# Side-chain swaps in a minibinder against a CarD-like protein

The target was the CarD-like/TRCF RNAP-interacting domain-containing protein from Lachnospiraceae.

Target sequence: MFNKGDKIVYPVYGGGIVEDIEKTENGECYYLIKTLFGGLKIKLSTAKAENIGLRKVSSEDEIIETIKQVNSSNIVSSDNWNQRYKENLEKIKTGRLMEVAEVAKNLNSREKRRNLSGVEKKMFTNAKQIIVSEIILSNNIVKEKAEELLANLLFNC

Starting minibinder: QELPHLPGFSDDQAFLFLLQAELLDDDDDDDDDIIIYNDKGNVVAIYYYKNGKTKVLVPKKKQ

Predicted starting complex, target first:
Amino acid sequence: MFNKGDKIVYPVYGGGIVEDIEKTENGECYYLIKTLFGGLKIKLSTAKAENIGLRKVSSEDEIIETIKQVNSSNIVSSDNWNQRYKENLEKIKTGRLMEVAEVAKNLNSREKRRNLSGVEKKMFTNAKQIIVSEIILSNNIVKEKAEELLANLLFNC
Amino acid sequence: QELPHLPGFSDDQAFLFLLQAELLDDDDDDDDDIIIYNDKGNVVAIYYYKNGKTKVLVPKKKQ
């Protein structure tokens, strides 16, 4: 259960803040979430939020440790484009930082070989934005610094 | 896999809306809507469950 003001990650839209909690006459509770990027507000029930995997932003140390762990791992991906895309979708669906970072690392390696489809380029951009938004909210730093941190830790820049 | 066009949205916004709809499709136990607003408070997308699938409605409103 989240409280007003909590910093959270929404699996597809990335980092945001619980702006309000509404209770209807029927006793149903809803979150109102403002996303960091895109200028969106999302209204969903507390049950739906649990179901989609809404989570609190990780601490600064947890983020760095997780990304370093992903960077040091051997990520195995399918040679088949359709299977690879489905595997990446499932990882993004979890909303977990480790899973999203694995997607970003895999797609970065393929982009260096100029082997990304148009849809994979959009997925790569989305995965990076999810991670960057979490870093911004956790470390309270500007976007450019968060992007630099991600590149240094995951893309070996 | 090609992205369908959603009139009135950029390609990046359309990708995110359809991606969320696809990621919600494997859960048929929860039919609560998800409502997306822009920063002016206008509804720009509604995710709803129908016929075993999550679908996205994009209201078309002038002004």
């Amino acid at each position: 259960m989240f409280n007003k003001g909590d910093k959270i990650v929404y699996p597809v839209y990335g980092g945001g803040i619980v702006e309000d909690i509404e209770k209807t006459e029927n006793g149903e509770c809803y979150y109102l979430i403002k996303t960091l990027f895109g200028g969106l507000k999302i209204k969903l029930s507390t049950a739906k939020a649990e179901n989609i995997g809404l989570r609190k932003v990780s601490s600064e140390d947890e983020i760095i440790e997780t990304i370093k762990q992903v960077n040091s791992s051997n990520i195995v991906s399918s040679d088949n484009w359709n299977q690879r895309y489905k595997e990446n979708l499932e990882k993004i669906k979890t909303g977990r930082l480790m899973e999203v970072a694995e997607v970003a690392k895999n797609l970065n390696s393929r982009e260096k070989r100029r082997n990304l489809s148009g849809v994979e380029k959009k997925m790569f951009t989305n995965a990076k934005q999810i991670i960057v938004s979490e870093i911004i909210l956790s470390n309270n730093i500007v976007k450019e610094k968060a992007e630099e941190l991600l590149a240094n830790l995951l893309f070996n820049c | 896999q090609e992205l369908p066009h959603l009139p009135g949205f950029s390609d990046d916004q359309a990708f995110l809306f359809l991606l969320q709809a696809e990621l919600l499709d494997d859960d048929d136990d929860d039919d609560d809507d998800i409502i997306i607003y822009n920063d002016k408070g206008n509804v720009v997308a509604i995710y709803y469950y129908k016929n075993g699938k999550t679908k996205v409605l994009v209201p078309k409103k002038k002004q």

All structures and outcomes described here were predicted by computation, and none was measured in an experiment.

## Aspartate 32 to serine and aspartate 39 to glutamate

Both swaps lay in binder loops. Asp32 rested against the target's Ser45 and hydrogen-bonded to it, while Asp39 made a backbone hydrogen bond with target Gly39.

Computed binding went up, and this mutant became the baseline. Both hydrogen bonds survived, and binder Asp30 now lay against target Lys48 and bonded to its backbone. Serine may have let a very acidic loop settle, though neither swap was tested alone.

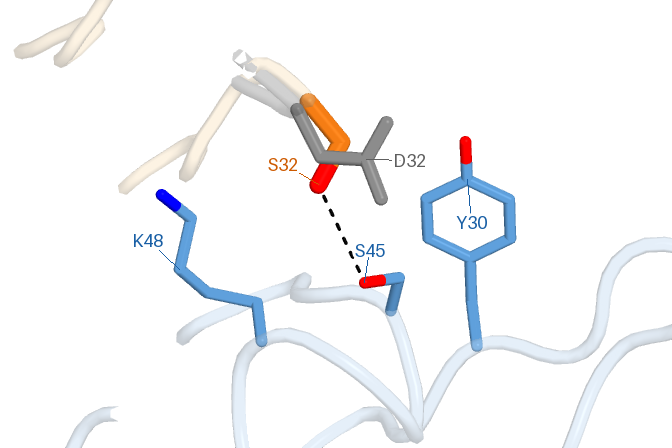
Aspartate 32 to serine, with the old side chain gray, the new one orange, and target Tyr30, Ser45 and Lys48 blue. In every panel, a dashed line is a polar contact in that particular model; the text goes by what most predictions agree on, which may be fewer bonds.

## Phenylalanine 15 to glutamate and isoleucine 35 to aspartate

Phe15, in the binder's helix, leaned on target Lys122 and Met123. Ile35, in its first strand, paired backbone to backbone with target Lys43.

The swaps were predicted to be severely damaging, and the mutant could not be placed reliably. Glutamate probably spoiled a hydrophobic contact, and aspartate is a poor strand former; either could have been responsible.

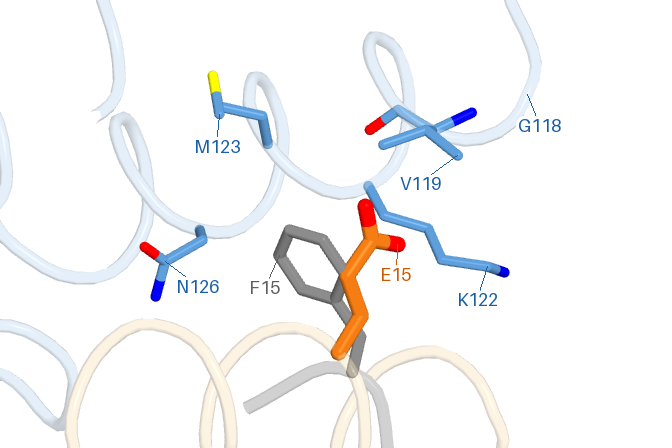
Phenylalanine 15 to glutamate, overlaid on the earlier pose near target Val119, Lys122 and Met123.

## Tyrosine 37 to glutamate and tyrosine 47 to phenylalanine

Binder Tyr37, in the first strand, paired with the backbone of target Lys41 and lay across Lys41 and Lys43. Tyr47, in the second strand, hydrogen-bonded to target Tyr13.

The modelled interface deteriorated. Glu37 kept only the backbone bond, and Phe47, lacking a hydroxyl, merely grazed Tyr13. Binder Leu23 also left target Leu89, and binder Asp26 lost its salt bridge to target Lys93. The lost ring packing, the lost hydrogen bond or both may explain the decline.

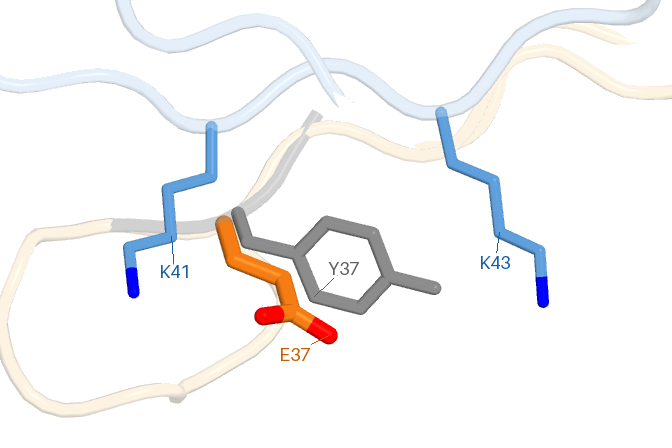
Tyrosine 37 to glutamate beside target Lys41 and Lys43.

## Glutamine 1 to phenylalanine and asparagine 38 to glutamine

The binder's terminal Gln1 rested on target Trp81, while its loop residue Asn38 only brushed target Gly39.

Computed binding fell sharply, leaving no trustworthy model of the complex. Such modest contacts did not explain so large a loss.

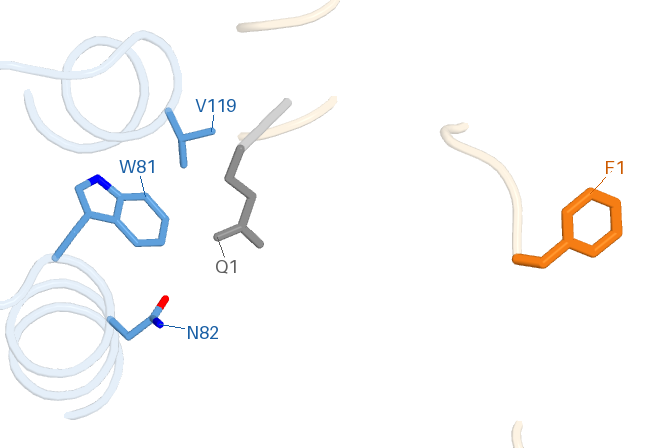
Glutamine 1 to phenylalanine near target Trp81, Asn82 and Val119.

## Lysine 60 to glutamate

Lys60, in the binder's tail, had no lasting contact with the target.

The charge reversal was predicted to be tolerated, but brought no clear gain and was not kept. Glu60 found no partner either. The salt bridge from binder Asp26 to target Lys93 disappeared, suggesting that it contributed little.

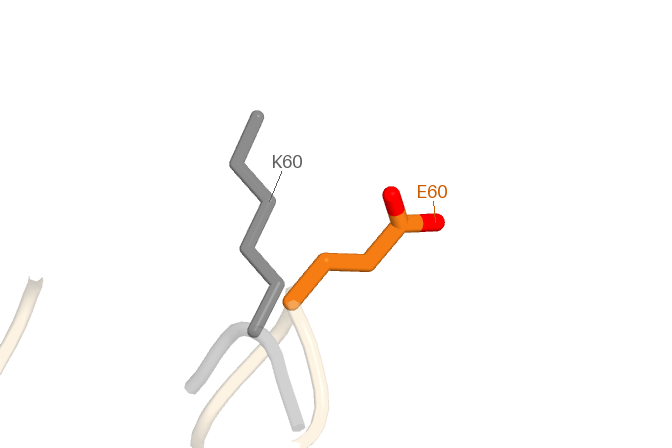
Lysine 60 to glutamate, with no target residue close enough to draw.

## Isoleucine 36 to methionine

From the binder's first strand, Ile36 nestled against target Leu40 and Ile42.

This single swap was expected to hurt. Met36 held Ile42 but traded Leu40 for target Tyr13. Binder Tyr47 lost its hydrogen bond to that tyrosine, and binder Leu23 left target Leu89. The compact, branched isoleucine probably fitted this patch without disturbing its neighbours.

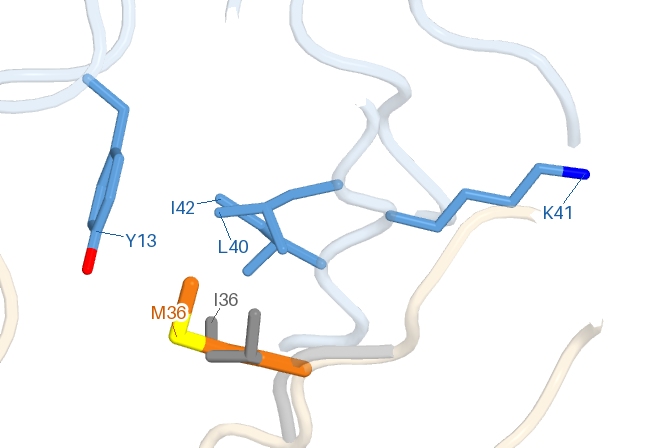
Isoleucine 36 to methionine among target Tyr13, Leu40 and Ile42.

## Aspartate 30 to threonine and tyrosine 37 to methionine

The binder's loop residue Asp30 hydrogen-bonded to target Ser45 and Lys48 and sat against the latter. Tyr37 covered target Lys41 and Lys43.

Computed binding hardly moved, so the baseline stood. Thr30 kept the packing and a backbone hydrogen bond with Lys48, but lost Ser45. Met37 released Lys43 yet still paired with Lys41 and lay along it. The remaining contacts apparently sufficed.

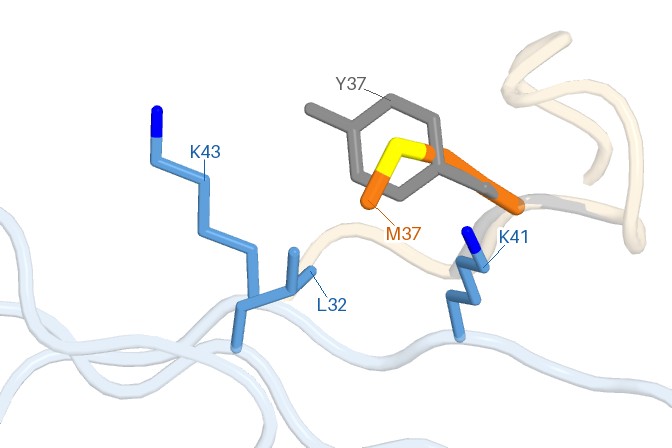
Tyrosine 37 to methionine beside target Leu32, Lys41 and Lys43.

## Glutamine 20 to histidine and isoleucine 36 to arginine

Gln20, in the binder's helix, touched target Tyr10 and Tyr13 and hydrogen-bonded to Tyr10. Ile36 sat on target Leu40 and Ile42.

The mutant was inferior by the score. His20 preserved glutamine's contacts, but Arg36 lost Ile42 and the binder shifted. It gained contacts with target Pro11 and Val119, while its Phe17 left Tyr13, among other changes. A long, charged side chain on a hydrophobic patch seemed the likelier cause.

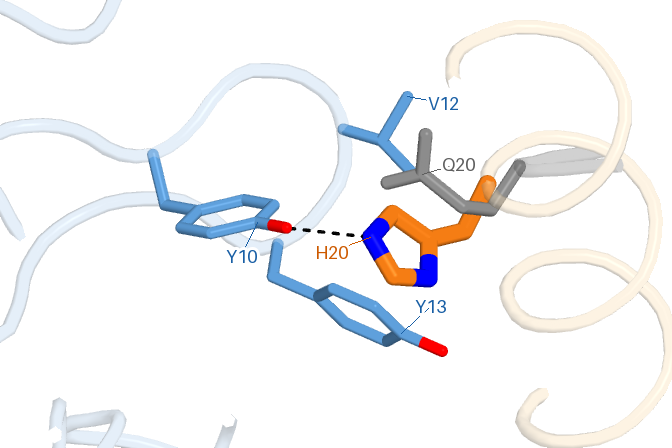
Glutamine 20 to histidine near target Tyr10, Val12 and Tyr13.

## Leucine 24 to tryptophan and isoleucine 35 to tryptophan

The binder's helical Leu24 made only glancing contact with target Ile52, and Ile35 paired with the backbone of target Lys43.

Together the swaps were expected to hurt badly, and no dependable pose emerged. Two bulky rings may have crowded the interface or the binder's own fold.

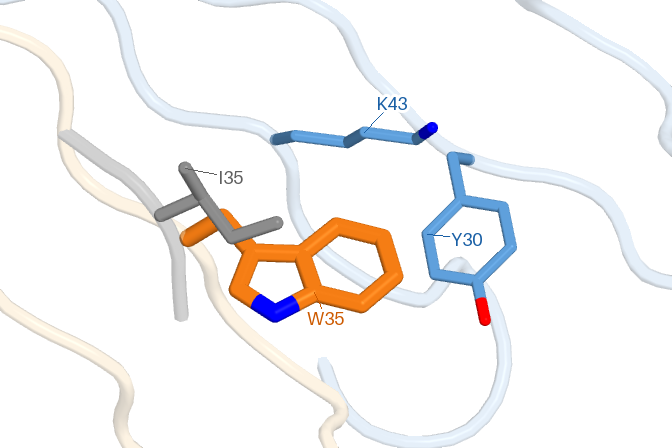
Isoleucine 35 to tryptophan near target Tyr30 and Lys43.

## Phenylalanine 15 to leucine and glutamate 22 to arginine

Along the binder's helix, Phe15 pressed on target Lys122 and Met123, while Glu22 skimmed target Tyr85 and Leu89.

Computed binding dropped steeply, and the binder's position became uncertain. Leucine may have been too small to replace the ring, or arginine unwelcome beside a lysine-rich surface.

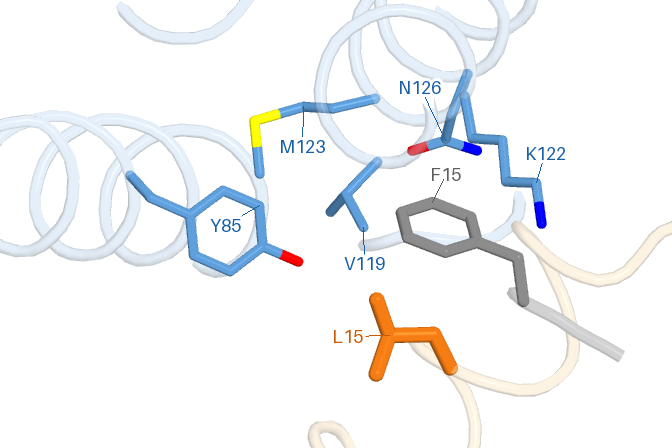
Phenylalanine 15 to leucine near target Tyr85, Lys122 and Met123.

## Aspartate 30 to histidine and tyrosine 37 to asparagine

Asp30 tied the binder's loop to target Ser45 and Lys48, and Tyr37 held its strand against target Lys41 and Lys43.

This mutant was far inferior by the score and had no convincing docked arrangement. Asparagine, short and polar, probably offered the lysines less packing than tyrosine or methionine, and histidine may have unsettled the loop.

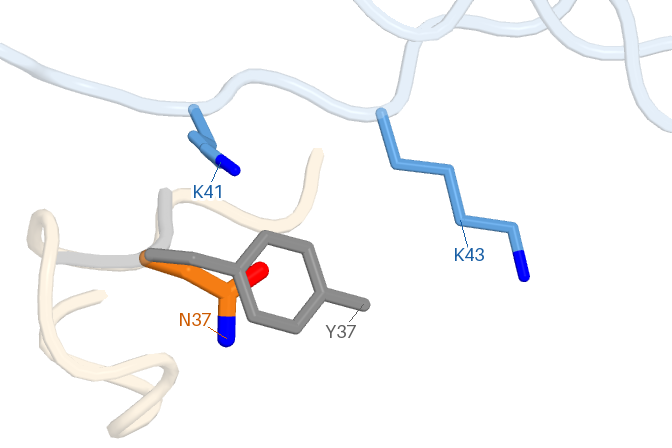
Tyrosine 37 to asparagine beside target Lys41 and Lys43.

## Leucine 19 to alanine and aspartate 30 to serine

Leu19 reached from the binder's helix to target Val12 and Leu89, while Asp30 bonded to target Ser45 and Lys48.

Shortening both was predicted to be damaging. Ala19 reached only Val12, and Ser30 scarcely met Lys48. Binder Leu23 and Asp26 also let go of target Leu89 and Lys93, respectively. Both the helix and the loop seemed to have loosened.

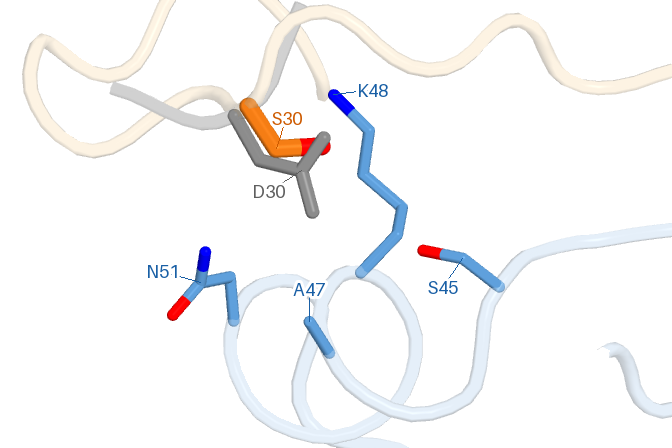
Aspartate 30 to serine near target Ser45, Lys48 and Asn51.

## Leucine 16 to alanine and tyrosine 37 to glutamine

The binder's helical Leu16 sat among target Val12, Tyr13 and Asn126, and Tyr37 lay over target Lys41 and Lys43.

Computed binding went down. Ala16 retained only Tyr13, and Gln37 only the backbone bond to Lys41. Reduced nonpolar contact at either site could account for the loss.

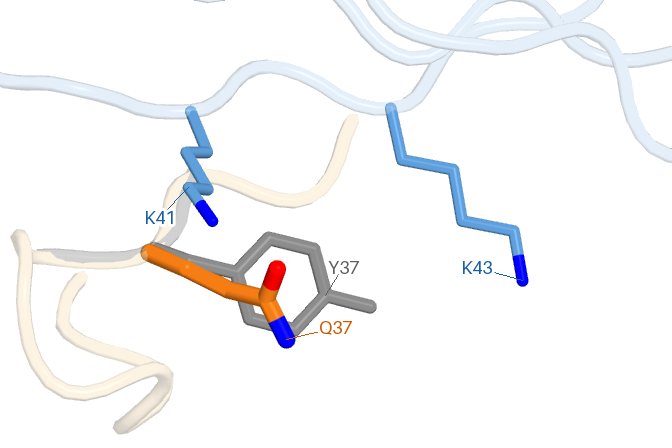
Tyrosine 37 to glutamine beside target Lys41 and Lys43.

## Glutamine 20 to histidine and aspartate 26 to lysine

Binder Gln20 met target Tyr10 and Tyr13, hydrogen-bonding only to Tyr10. Asp26, in the following loop, formed the salt bridge with target Lys93.

The modelled interface improved, and this mutant became the baseline. His20 hydrogen-bonded to both tyrosines, while Lys26 only grazed the target. Binder Leu23 traded target Leu89 for Pro11 and Ile52, and binder Leu16 and Ile36 lost target Val12 and Ile42, respectively. The added hydrogen bond may have helped, as may reduced repulsion within the acidic loop. Histidine had also appeared in an inferior mutant, so its own contribution remained unresolved.

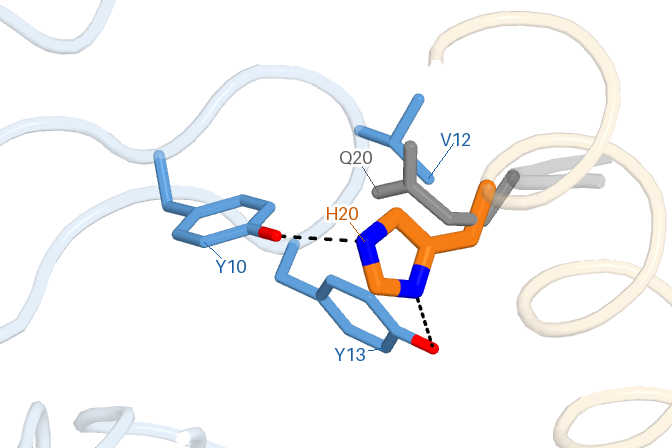
Glutamine 20 to histidine beside target Tyr10, Val12 and Tyr13.

## Threonine 54 to valine

Thr54, in the binder's third strand, had no persistent partner on the target.

The swap was predicted to be advantageous and joined the baseline. Val54 had no such partner either, but binder Leu24 gained target Lys48, binder Asp28 hydrogen-bonded to target Asn51, and binder Ile36 recovered target Ile42. The effect was presumably indirect, perhaps through a firmer sheet.

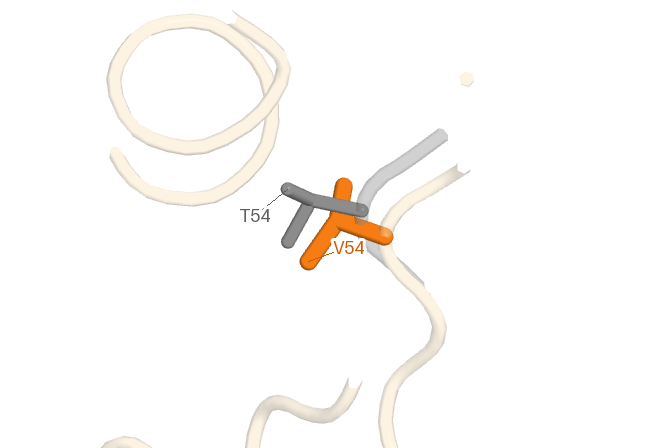
Threonine 54 to valine, with no target residue near enough to show.

## Aspartate 11 to glutamate and aspartate 27 to tyrosine

The binder's helical Asp11 just reached target Lys122, and its loop residue Asp27 made no stable target contact.

Computed binding was essentially unchanged, and neither swap was kept. The longer Glu11 formed a salt bridge with Lys122, while Tyr27 remained unengaged. Competition from water may have left the new ion pair worth little.

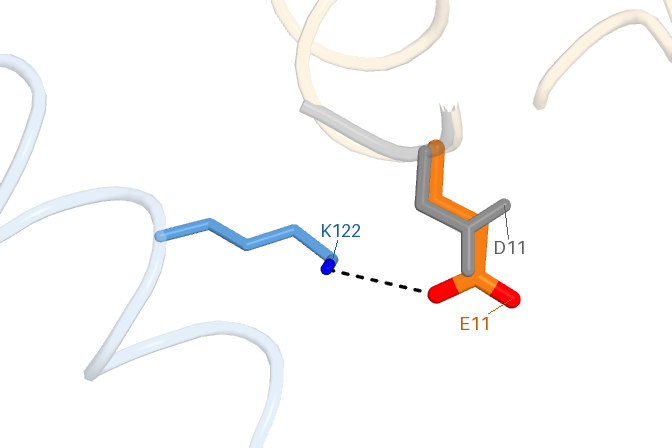
Aspartate 11 to glutamate beside target Lys122.

## The resulting design and what the target wants

The best design carried Ser32, Glu39, His20, Lys26 and Val54, and was far superior to the start by the score, with a confidently predicted interface.

Final sequence: QELPHLPGFSDDQAFLFLLHAELLDKDDDDDSDIIIYNEKGNVVAIYYYKNGKVKVLVPKKKQ

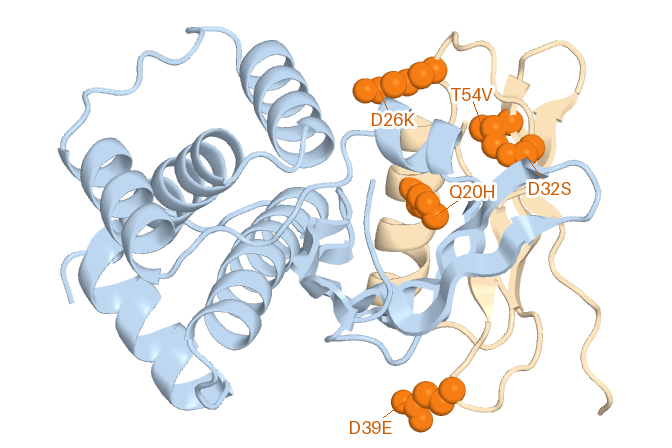
The final complex, with the target pale blue, the binder pale orange and the changed side chains as orange spheres.

The predictions favored a binder helix with substantial hydrophobic side chains: Phe15 on target Lys122 and Met123, Leu16 and Phe17 on target Tyr13, and Leu19 and Leu23 around target Val12. Position 20 suited a hydrogen-bonding residue, with histidine engaging both target Tyr10 and Tyr13.

They also favored a binder strand paired with target Lys41 and Lys43, carrying isoleucine at 35 and 36 and tyrosine or methionine at 37 to cover a lysine's aliphatic stem. In the binder's loop, aspartate or threonine at 30 held target Lys48, and Ser32 bonded to target Ser45. Valine at 54 was preferred despite lacking a direct contact.

The models argued against methionine at binder position 36. On the weaker evidence of paired swaps, they also disfavored arginine there, replacing Phe15 or Ile35, trimming Leu16 or Leu19, and placing glutamate, asparagine or glutamine at 37. Despite the target's many lysines, predicted binding seemed to depend more on packing and hydrogen bonds than on any single salt bridge.